# Mutating a nanobody against a bacterial HTH HARE-type domain-containing protein

The target was a bacterial HTH HARE-type domain-containing protein, possibly a single domain of it: MGEFERFLDFQKAIAEATLETIKRFKQEEAPGPKRTYKLNMVERILRTAGRPLHISEIIEIAQRDFQVTLERDSTVSALVKKVKSGQTFTRTAPNTFSLIKGDGYDW

The starting nanobody, numbered sequentially, was: EVQLVESGGGLVQPGRSLTLSCAASGFNFILYDMGWYRQAPGKQRELVAAIEYRRTIYADSVKGRFTISRDNAKNSIYLQMNSLRPEDTALYYCAARLFNSKDLYWGQGTQVTVSS

Modelled complex:
Amino acid sequence: MGEFERFLDFQKAIAEATLETIKRFKQEEAPGPKRTYKLNMVERILRTAGRPLHISEIIEIAQRDFQVTLERDSTVSALVKKVKSGQTFTRTAPNTFSLIKGDGYDW
Amino acid sequence: EVQLVESGGGLVQPGRSLTLSCAASGFNFILYDMGWYRQAPGKQRELVAAIEYRRTIYADSVKGRFTISRDNAKNSIYLQMNSLRPEDTALYYCAARLFNSKDLYWGQGTQVTVSS
Repeated sequence: MGEFERFLDFQKAIAEATLETIKRFKQEEAPGPKRTYKLNMVERILRTAGRPLHISEIIEIAQRDFQVTLERDSTVSALVKKVKSGQTFTRTAPNTFSLIKGDGYDW
Repeated sequence: EVQLVESGGGLVQPGRSLTLSCAASGFNFILYDMGWYRQAPGKQRELVAAIEYRRTIYADSVKGRFTISRDNAKNSIYLQMNSLRPEDTALYYCAARLFNSKDLYWGQGTQVTVSS
């Protein structure tokens, strides 16, 4: 009887490890970070800086302070799209971005 | 599941201090803006303080007396309330949002009563 109980405990441990692995897989395959949240993060970075930032500075701050890796080319592409549509961001020099609006306190 | 748990409320005399705490779980804390709201009986819920990355915002009525702070390692925010007045009596709520999202998550609240 003690042998059977130990066997059940072992099977439970395996089942729990399997469920944990499946949960991690589902989290990694959940819809990835949306591009809109990353641009909202860039907006926050620029607002805090209070000056135009080069894309290299934006990427560095994102990694340092938010632990988010921004891919340079896709981030620049997304920012340029917003600049061209006149939304949120403006480009002040090559690969250098700032905010159009200065109000960020609406709670 | 998102959880915000406030603590630290109580009954205090005018002029004294309290520190409120809010422990957060169920989301990536460093990506969220956090804040404190309060609601007195018969009044609308109002913002007390907010912390957005490294920027803080205070209601005029508490500026200079209250300080919001954030500890990302503990997934927590705090409200240091100094020089408390009877008009600070309210139910205090922790709130969270993903950056500029209009959707706020709320805690259950902790009561602060300032009375002689």

All structures and binding effects described here were inferred by computation, and none was measured.

## 1. R55L and R97Y

The first design, combining R55L in CDR2 with R97Y in CDR3, ranked far lower than the start. Binder R55 had only grazed target R47, whereas R97 had hydrogen-bonded to the backbone of target D106 and rested against W107. The mutant could not be placed reliably, so neither mutation could be singled out.

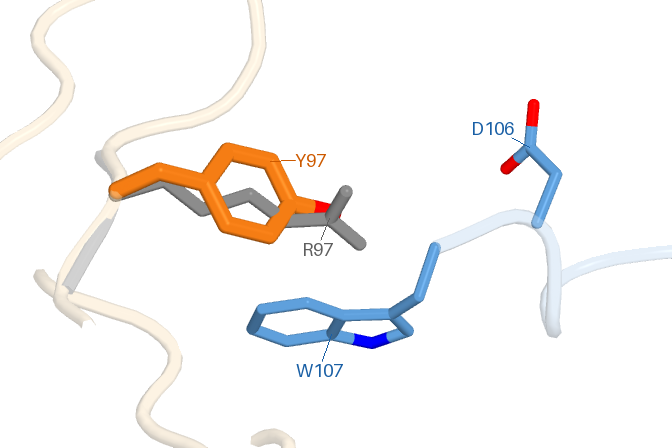
R97Y overlaid on the earlier pose near target D106 and W107, with the old side chain gray, the new one orange and target residues blue. Dashes in these pictures mark polar contacts in a single prediction; some don't hold up in repeat predictions, and the text doesn't count them.

## 2. I30V and L98S

Together, I30V in CDR1 and L98S in CDR3 were predicted to boost binding, and this design became the running best. The shorter V30 kept target F66, lost Q67 and gained a backbone hydrogen bond to target R44, as did binder Y32. S98 gave up leucine's contact with target Y37, which binder N100 now met. A rearrangement of the loops may explain the gain.

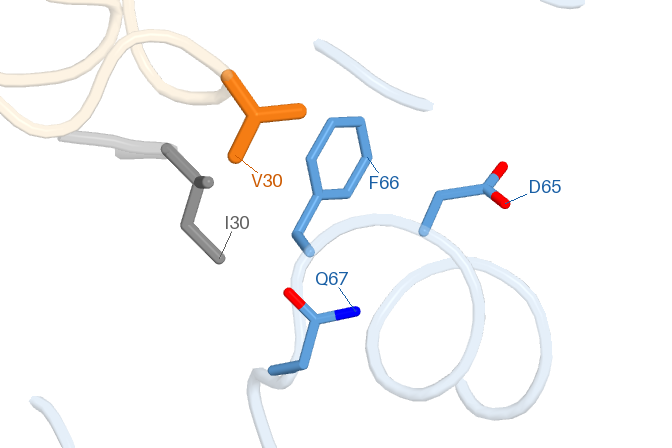
I30V beside target D65, F66 and Q67.

## 3. R97Y and F99Y

The CDR3 pair R97Y and F99Y underperformed the running best in silico. Position 97 traded a salt bridge with target D106 and contact with W107 for contact with Y105. Position 99 kept target N40 and R44 but moved from Y37 and M41 to E43 and Y105. Binder V30 and L31 also left target F66, and binder Y53 lost its hydrogen bond to D65, suggesting a wider disturbance.

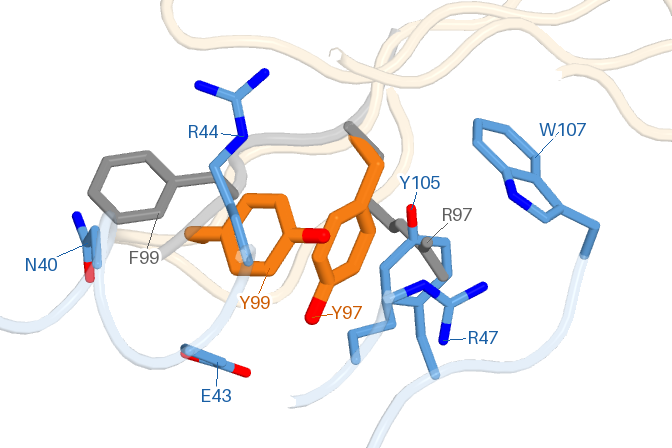
F99Y and R97Y near target N40, E43, R44, R47, Y105 and W107, with the old binder overlaid on the new pose.

## 4. Y32D and M34V

With Y32D and M34V in CDR1, the modelled interaction got far weaker. Binder Y32 had made a backbone hydrogen bond to target R44, while M34 had scarcely reached W107. No credible binding arrangement emerged. The old contacts explain little, although both side chains may have supported the loop's shape.

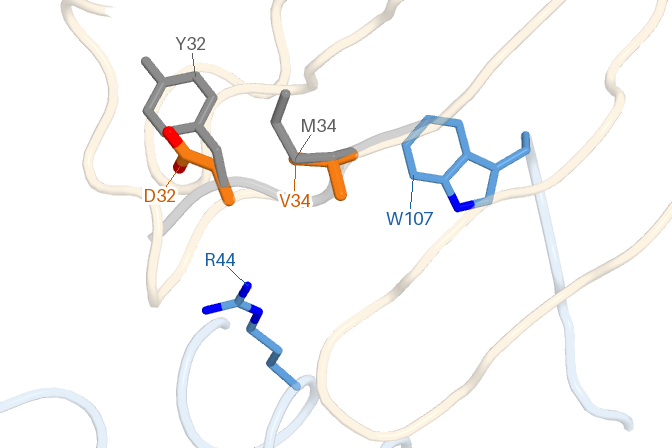
Y32D and M34V overlaid on the earlier pose, with target R44 and W107.

## 5. E52W and R97Y

Pairing E52W in CDR2 with R97Y was predicted to destabilize the complex severely. Binder E52 had formed a salt bridge with target R47 and a hydrogen bond to W107, while binder R97 had paired with D106 and touched W107. Neutral aromatic rings cannot replace those salt bridges, which may be why the nanobody found no dependable position.

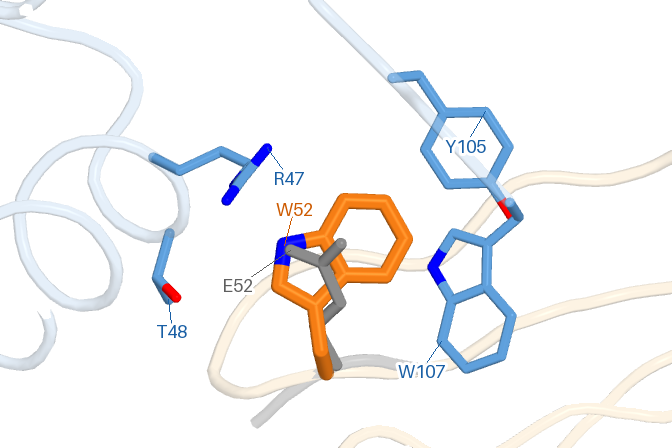
E52W overlaid on the earlier pose, among target R47, T48, Y105 and W107.

## 6. R97K

R97K alone outperformed the running best in silico and was carried forward. Lysine stayed against target W107 and hydrogen-bonded to the D106 backbone in place of arginine's salt bridge. Binder L31 gained target P33 and Y37, and Y53 gained R44, although binder V30 and Y32 lost their backbone bonds to R44. A close approach between binder R70 and target R44, both positive, also disappeared. The slimmer cation may have let the loops settle better.

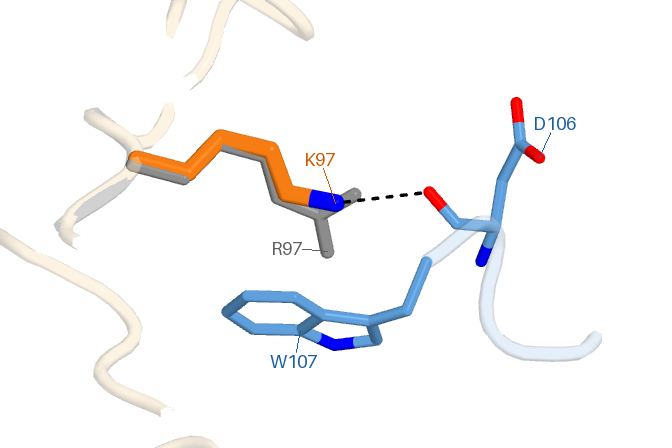
R97K beside target D106 and W107, with the old binder overlaid on the new pose.

## 7. E52L

E52L was predicted to diminish binding sharply. In the running best, this glutamate lay against target Y105 and hydrogen-bonded to W107. The mutant's placement was uncertain, but leucine's side chain cannot make that bond or complement the nearby target arginines.

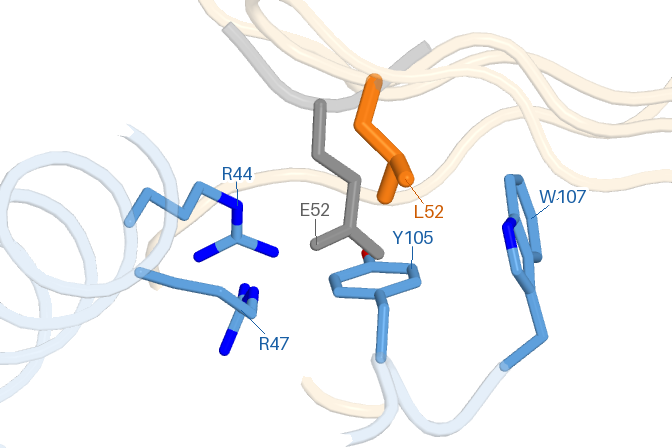
E52L among target R44, R47, Y105 and W107.

## 8. E52Y

E52Y ranked far below the running best. Tyrosine replaced the same glutamate beside target Y105 and W107, and no convincing complex resulted. Since tyrosine can form hydrogen bonds, that ability alone seemed insufficient, and glutamate's charge or smaller size probably mattered.

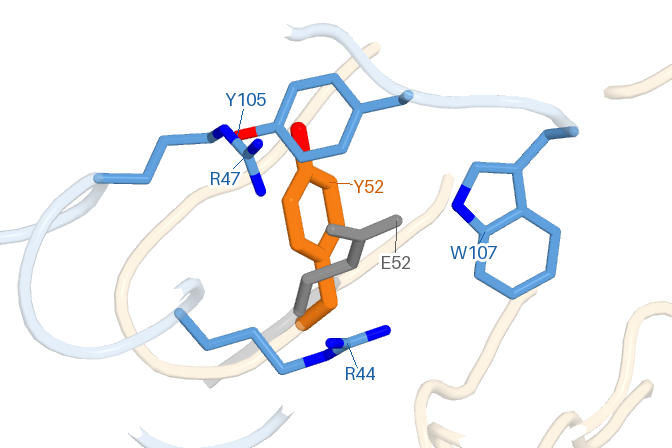
E52Y overlaid on the earlier pose, near target R44, R47, Y105 and W107.

## 9. R55V and N100G

With R55V in CDR2 and N100G in CDR3, the modelled interaction got stronger, giving a new running best. V55 kept arginine's contacts with target R47, T48 and Y105, losing a hydrogen bond to Y105 but removing a positive charge beside R47. G100 gave up asparagine's packing and hydrogen bond with target Y37 and only skimmed N40 and R44.

Elsewhere, binder S98 gained target P33, K97 and F99 lost hydrogen bonds, and K97 neared target R44. Relief of repulsion at position 55 is a plausible cause, but the glycine's contribution could not be separated.

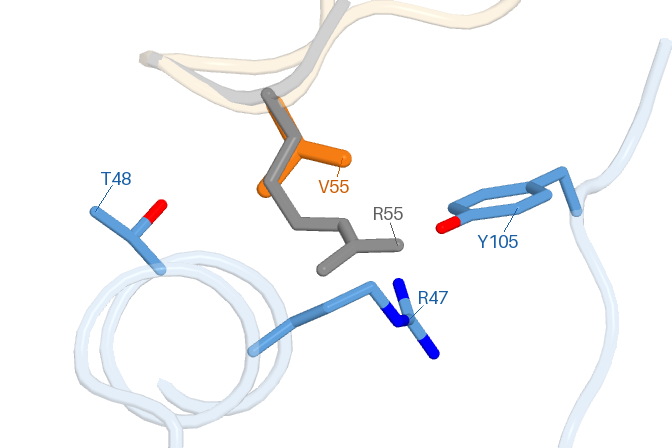
R55V against target R47, T48 and Y105.

## 10. Y53T and F99M

The design carrying Y53T and F99M underperformed by a wide margin in silico. Binder Y53 had nestled among target R44, I45, T48, I61, D65 and F66, hydrogen-bonding to D65, while F99 had covered N40, M41, R44 and F66. Losing both rings probably left this helical surface poorly filled, though the mutant could not be positioned with confidence.

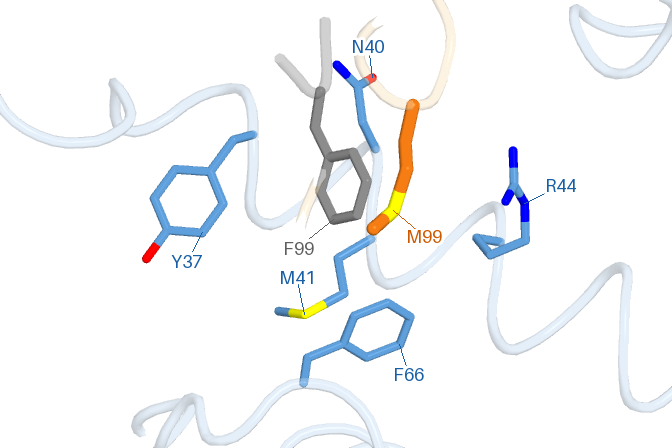
F99M near target Y37, N40, M41, R44 and F66.

## 11. E52W

On its own, E52W was predicted to destabilize the complex greatly. Tryptophan lay against target R44, R47 and Y105, but the salt bridge to R47 and hydrogen bond to W107 were gone. Binder D33 gained a hydrogen bond to target Y105, while binder L31, Y32 and Y53 lost P33, P31 and I61, respectively. Aromatic packing apparently could not compensate for the missing carboxylate.

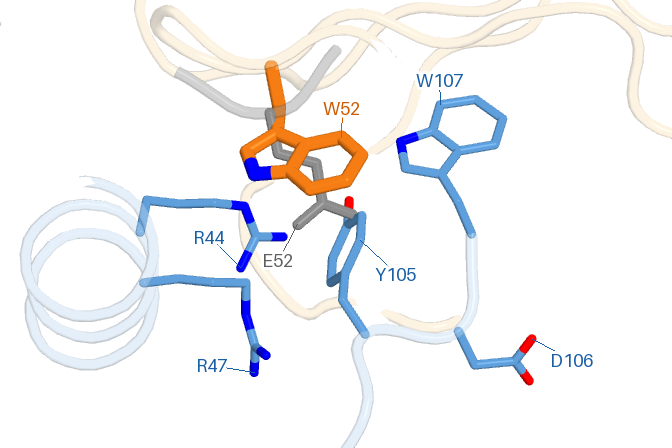
E52W among target R44, R47, Y105, D106 and W107.

## 12. V30I

Restoring the original residue with V30I left predicted binding about the same, and the running best kept valine. Isoleucine touched target Q67 as well as F66, while binder L31 lost target Y37. This hints that L98S mattered more in design 2, although the surrounding sequence had since changed.

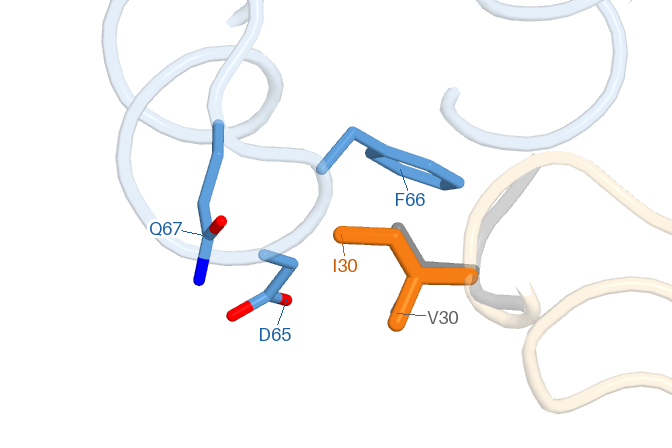
V30I beside target D65, F66 and Q67.

## 13. Y53N

Y53N made the modelled interaction much weaker. No reliable placement was found, but asparagine is probably too short and polar to cover target I45, I61 and F66 while reaching D65. As a single mutation, it pointed directly to the importance of this CDR2 tyrosine.

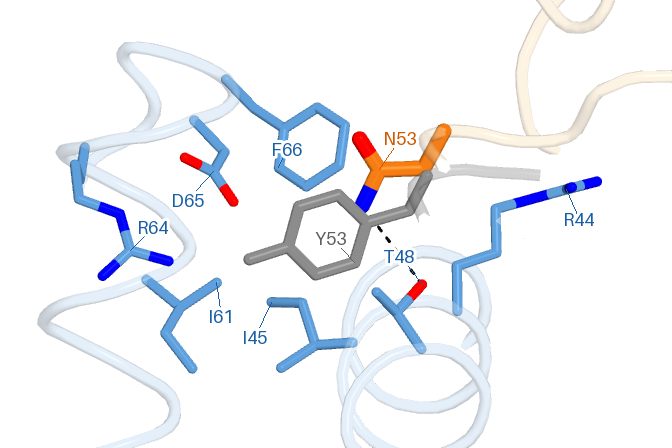
Y53N surrounded by target R44, I45, T48, I61, R64, D65 and F66.

## 14. Y53D and R54L

The adjacent mutations Y53D and R54L ranked far lower than the running best. Binder R54 had touched target T48 and formed a salt bridge with D65, despite lying near R64. The pair removed both that cation and the tyrosine ring, and potentially set an acid beside target D65. The geometry was unresolved, and losing Y53 might alone account for the drop.

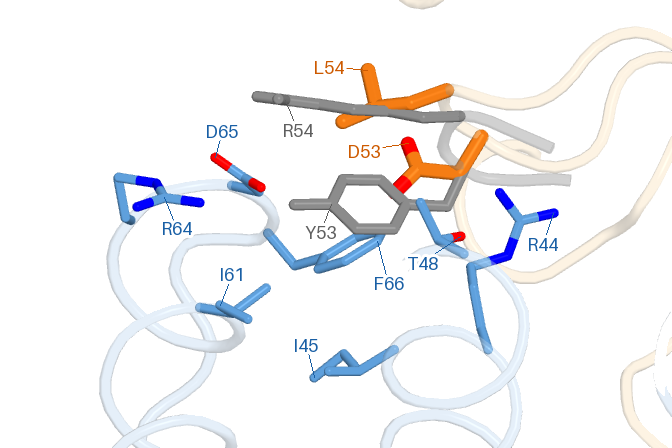
Y53D and R54L near target R44, I45, T48, I61, R64, D65 and F66.

## 15. L31E and D33M

In CDR1, L31E plus D33M was predicted to diminish binding drastically. Binder L31 had occupied a hydrophobic patch of target P33, Y37 and F66, while D33 had formed a salt bridge with R44 and touched W107. No trustworthy complex emerged. Adding charge at the nonpolar site, removing it beside the arginine, or both could have been responsible.

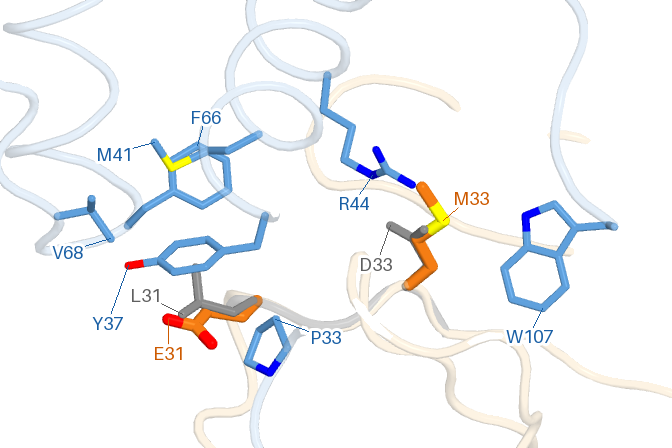
L31E and D33M overlaid on the earlier pose, with target P33, Y37, M41, R44, F66, V68 and W107.

## 16. G26I and F99H

G26I in CDR1, together with F99H, underperformed heavily in silico. Binder G26 had only brushed target P31, whereas F99 had sat against N40, M41, R44 and F66. The smaller, more polar histidine may suit that patch poorly, but replacing glycine could also have strained CDR1. The uncertain placement left both explanations open.

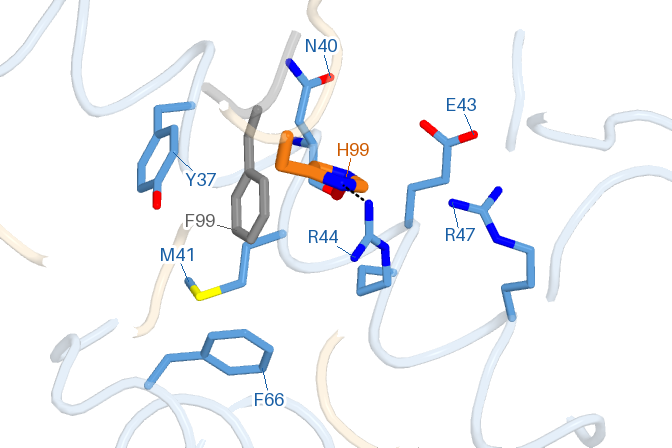
F99H among target Y37, N40, M41, E43, R44, R47 and F66.

## What this target wants from a binder

The overall best was design 9, carrying I30V, R55V, R97K, L98S and N100G. It ranked far higher than the start and had a confidently predicted interface.

Its sequence was: EVQLVESGGGLVQPGRSLTLSCAASGFNFVLYDMGWYRQAPGKQRELVAAIEYRVTIYADSVKGRFTISRDNAKNSIYLQMNSLRPEDTALYYCAAKSFGSKDLYWGQGTQVTVSS

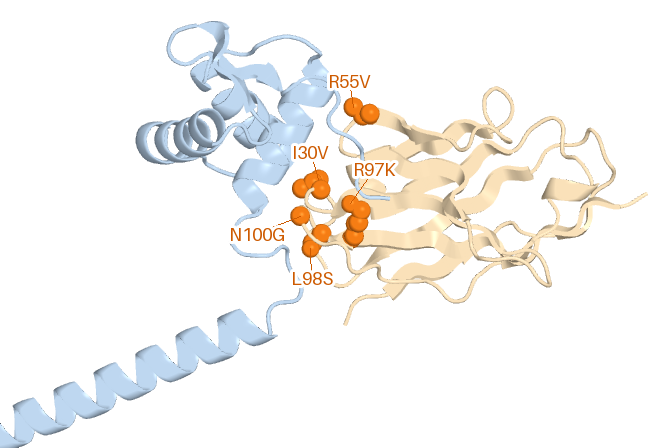
The final complex, with the target pale blue, the binder pale orange and side chains that differ from the start as orange spheres.

The predictions favor aromatic and hydrophobic cover over the target's helices. Binder Y53 has the clearest support, lying against target I45, I61 and F66 and hydrogen-bonding to D65. Binder F99 and L31 extend that cover around F66, although both were changed only alongside other mutations. Position 30 accepts valine or isoleucine.

They also favor acids facing the target's arginines: binder E52 at R47 and, on less direct evidence, D33 at R44. Target W107 takes part in a hydrogen bond with E52 and is cradled by binder D33, Y37, L47, A50, K97 and L104, so the framework contributes too. Lysine is preferred over arginine at 97, while V55 and G100 are supported as a pair.

The changes to avoid, according to these models, are hydrophobic or aromatic replacements for binder E52 and small polar replacements for Y53. Tyrosine at 97 and substitutions at F99 also deserve caution, since every combination containing them ranked lower.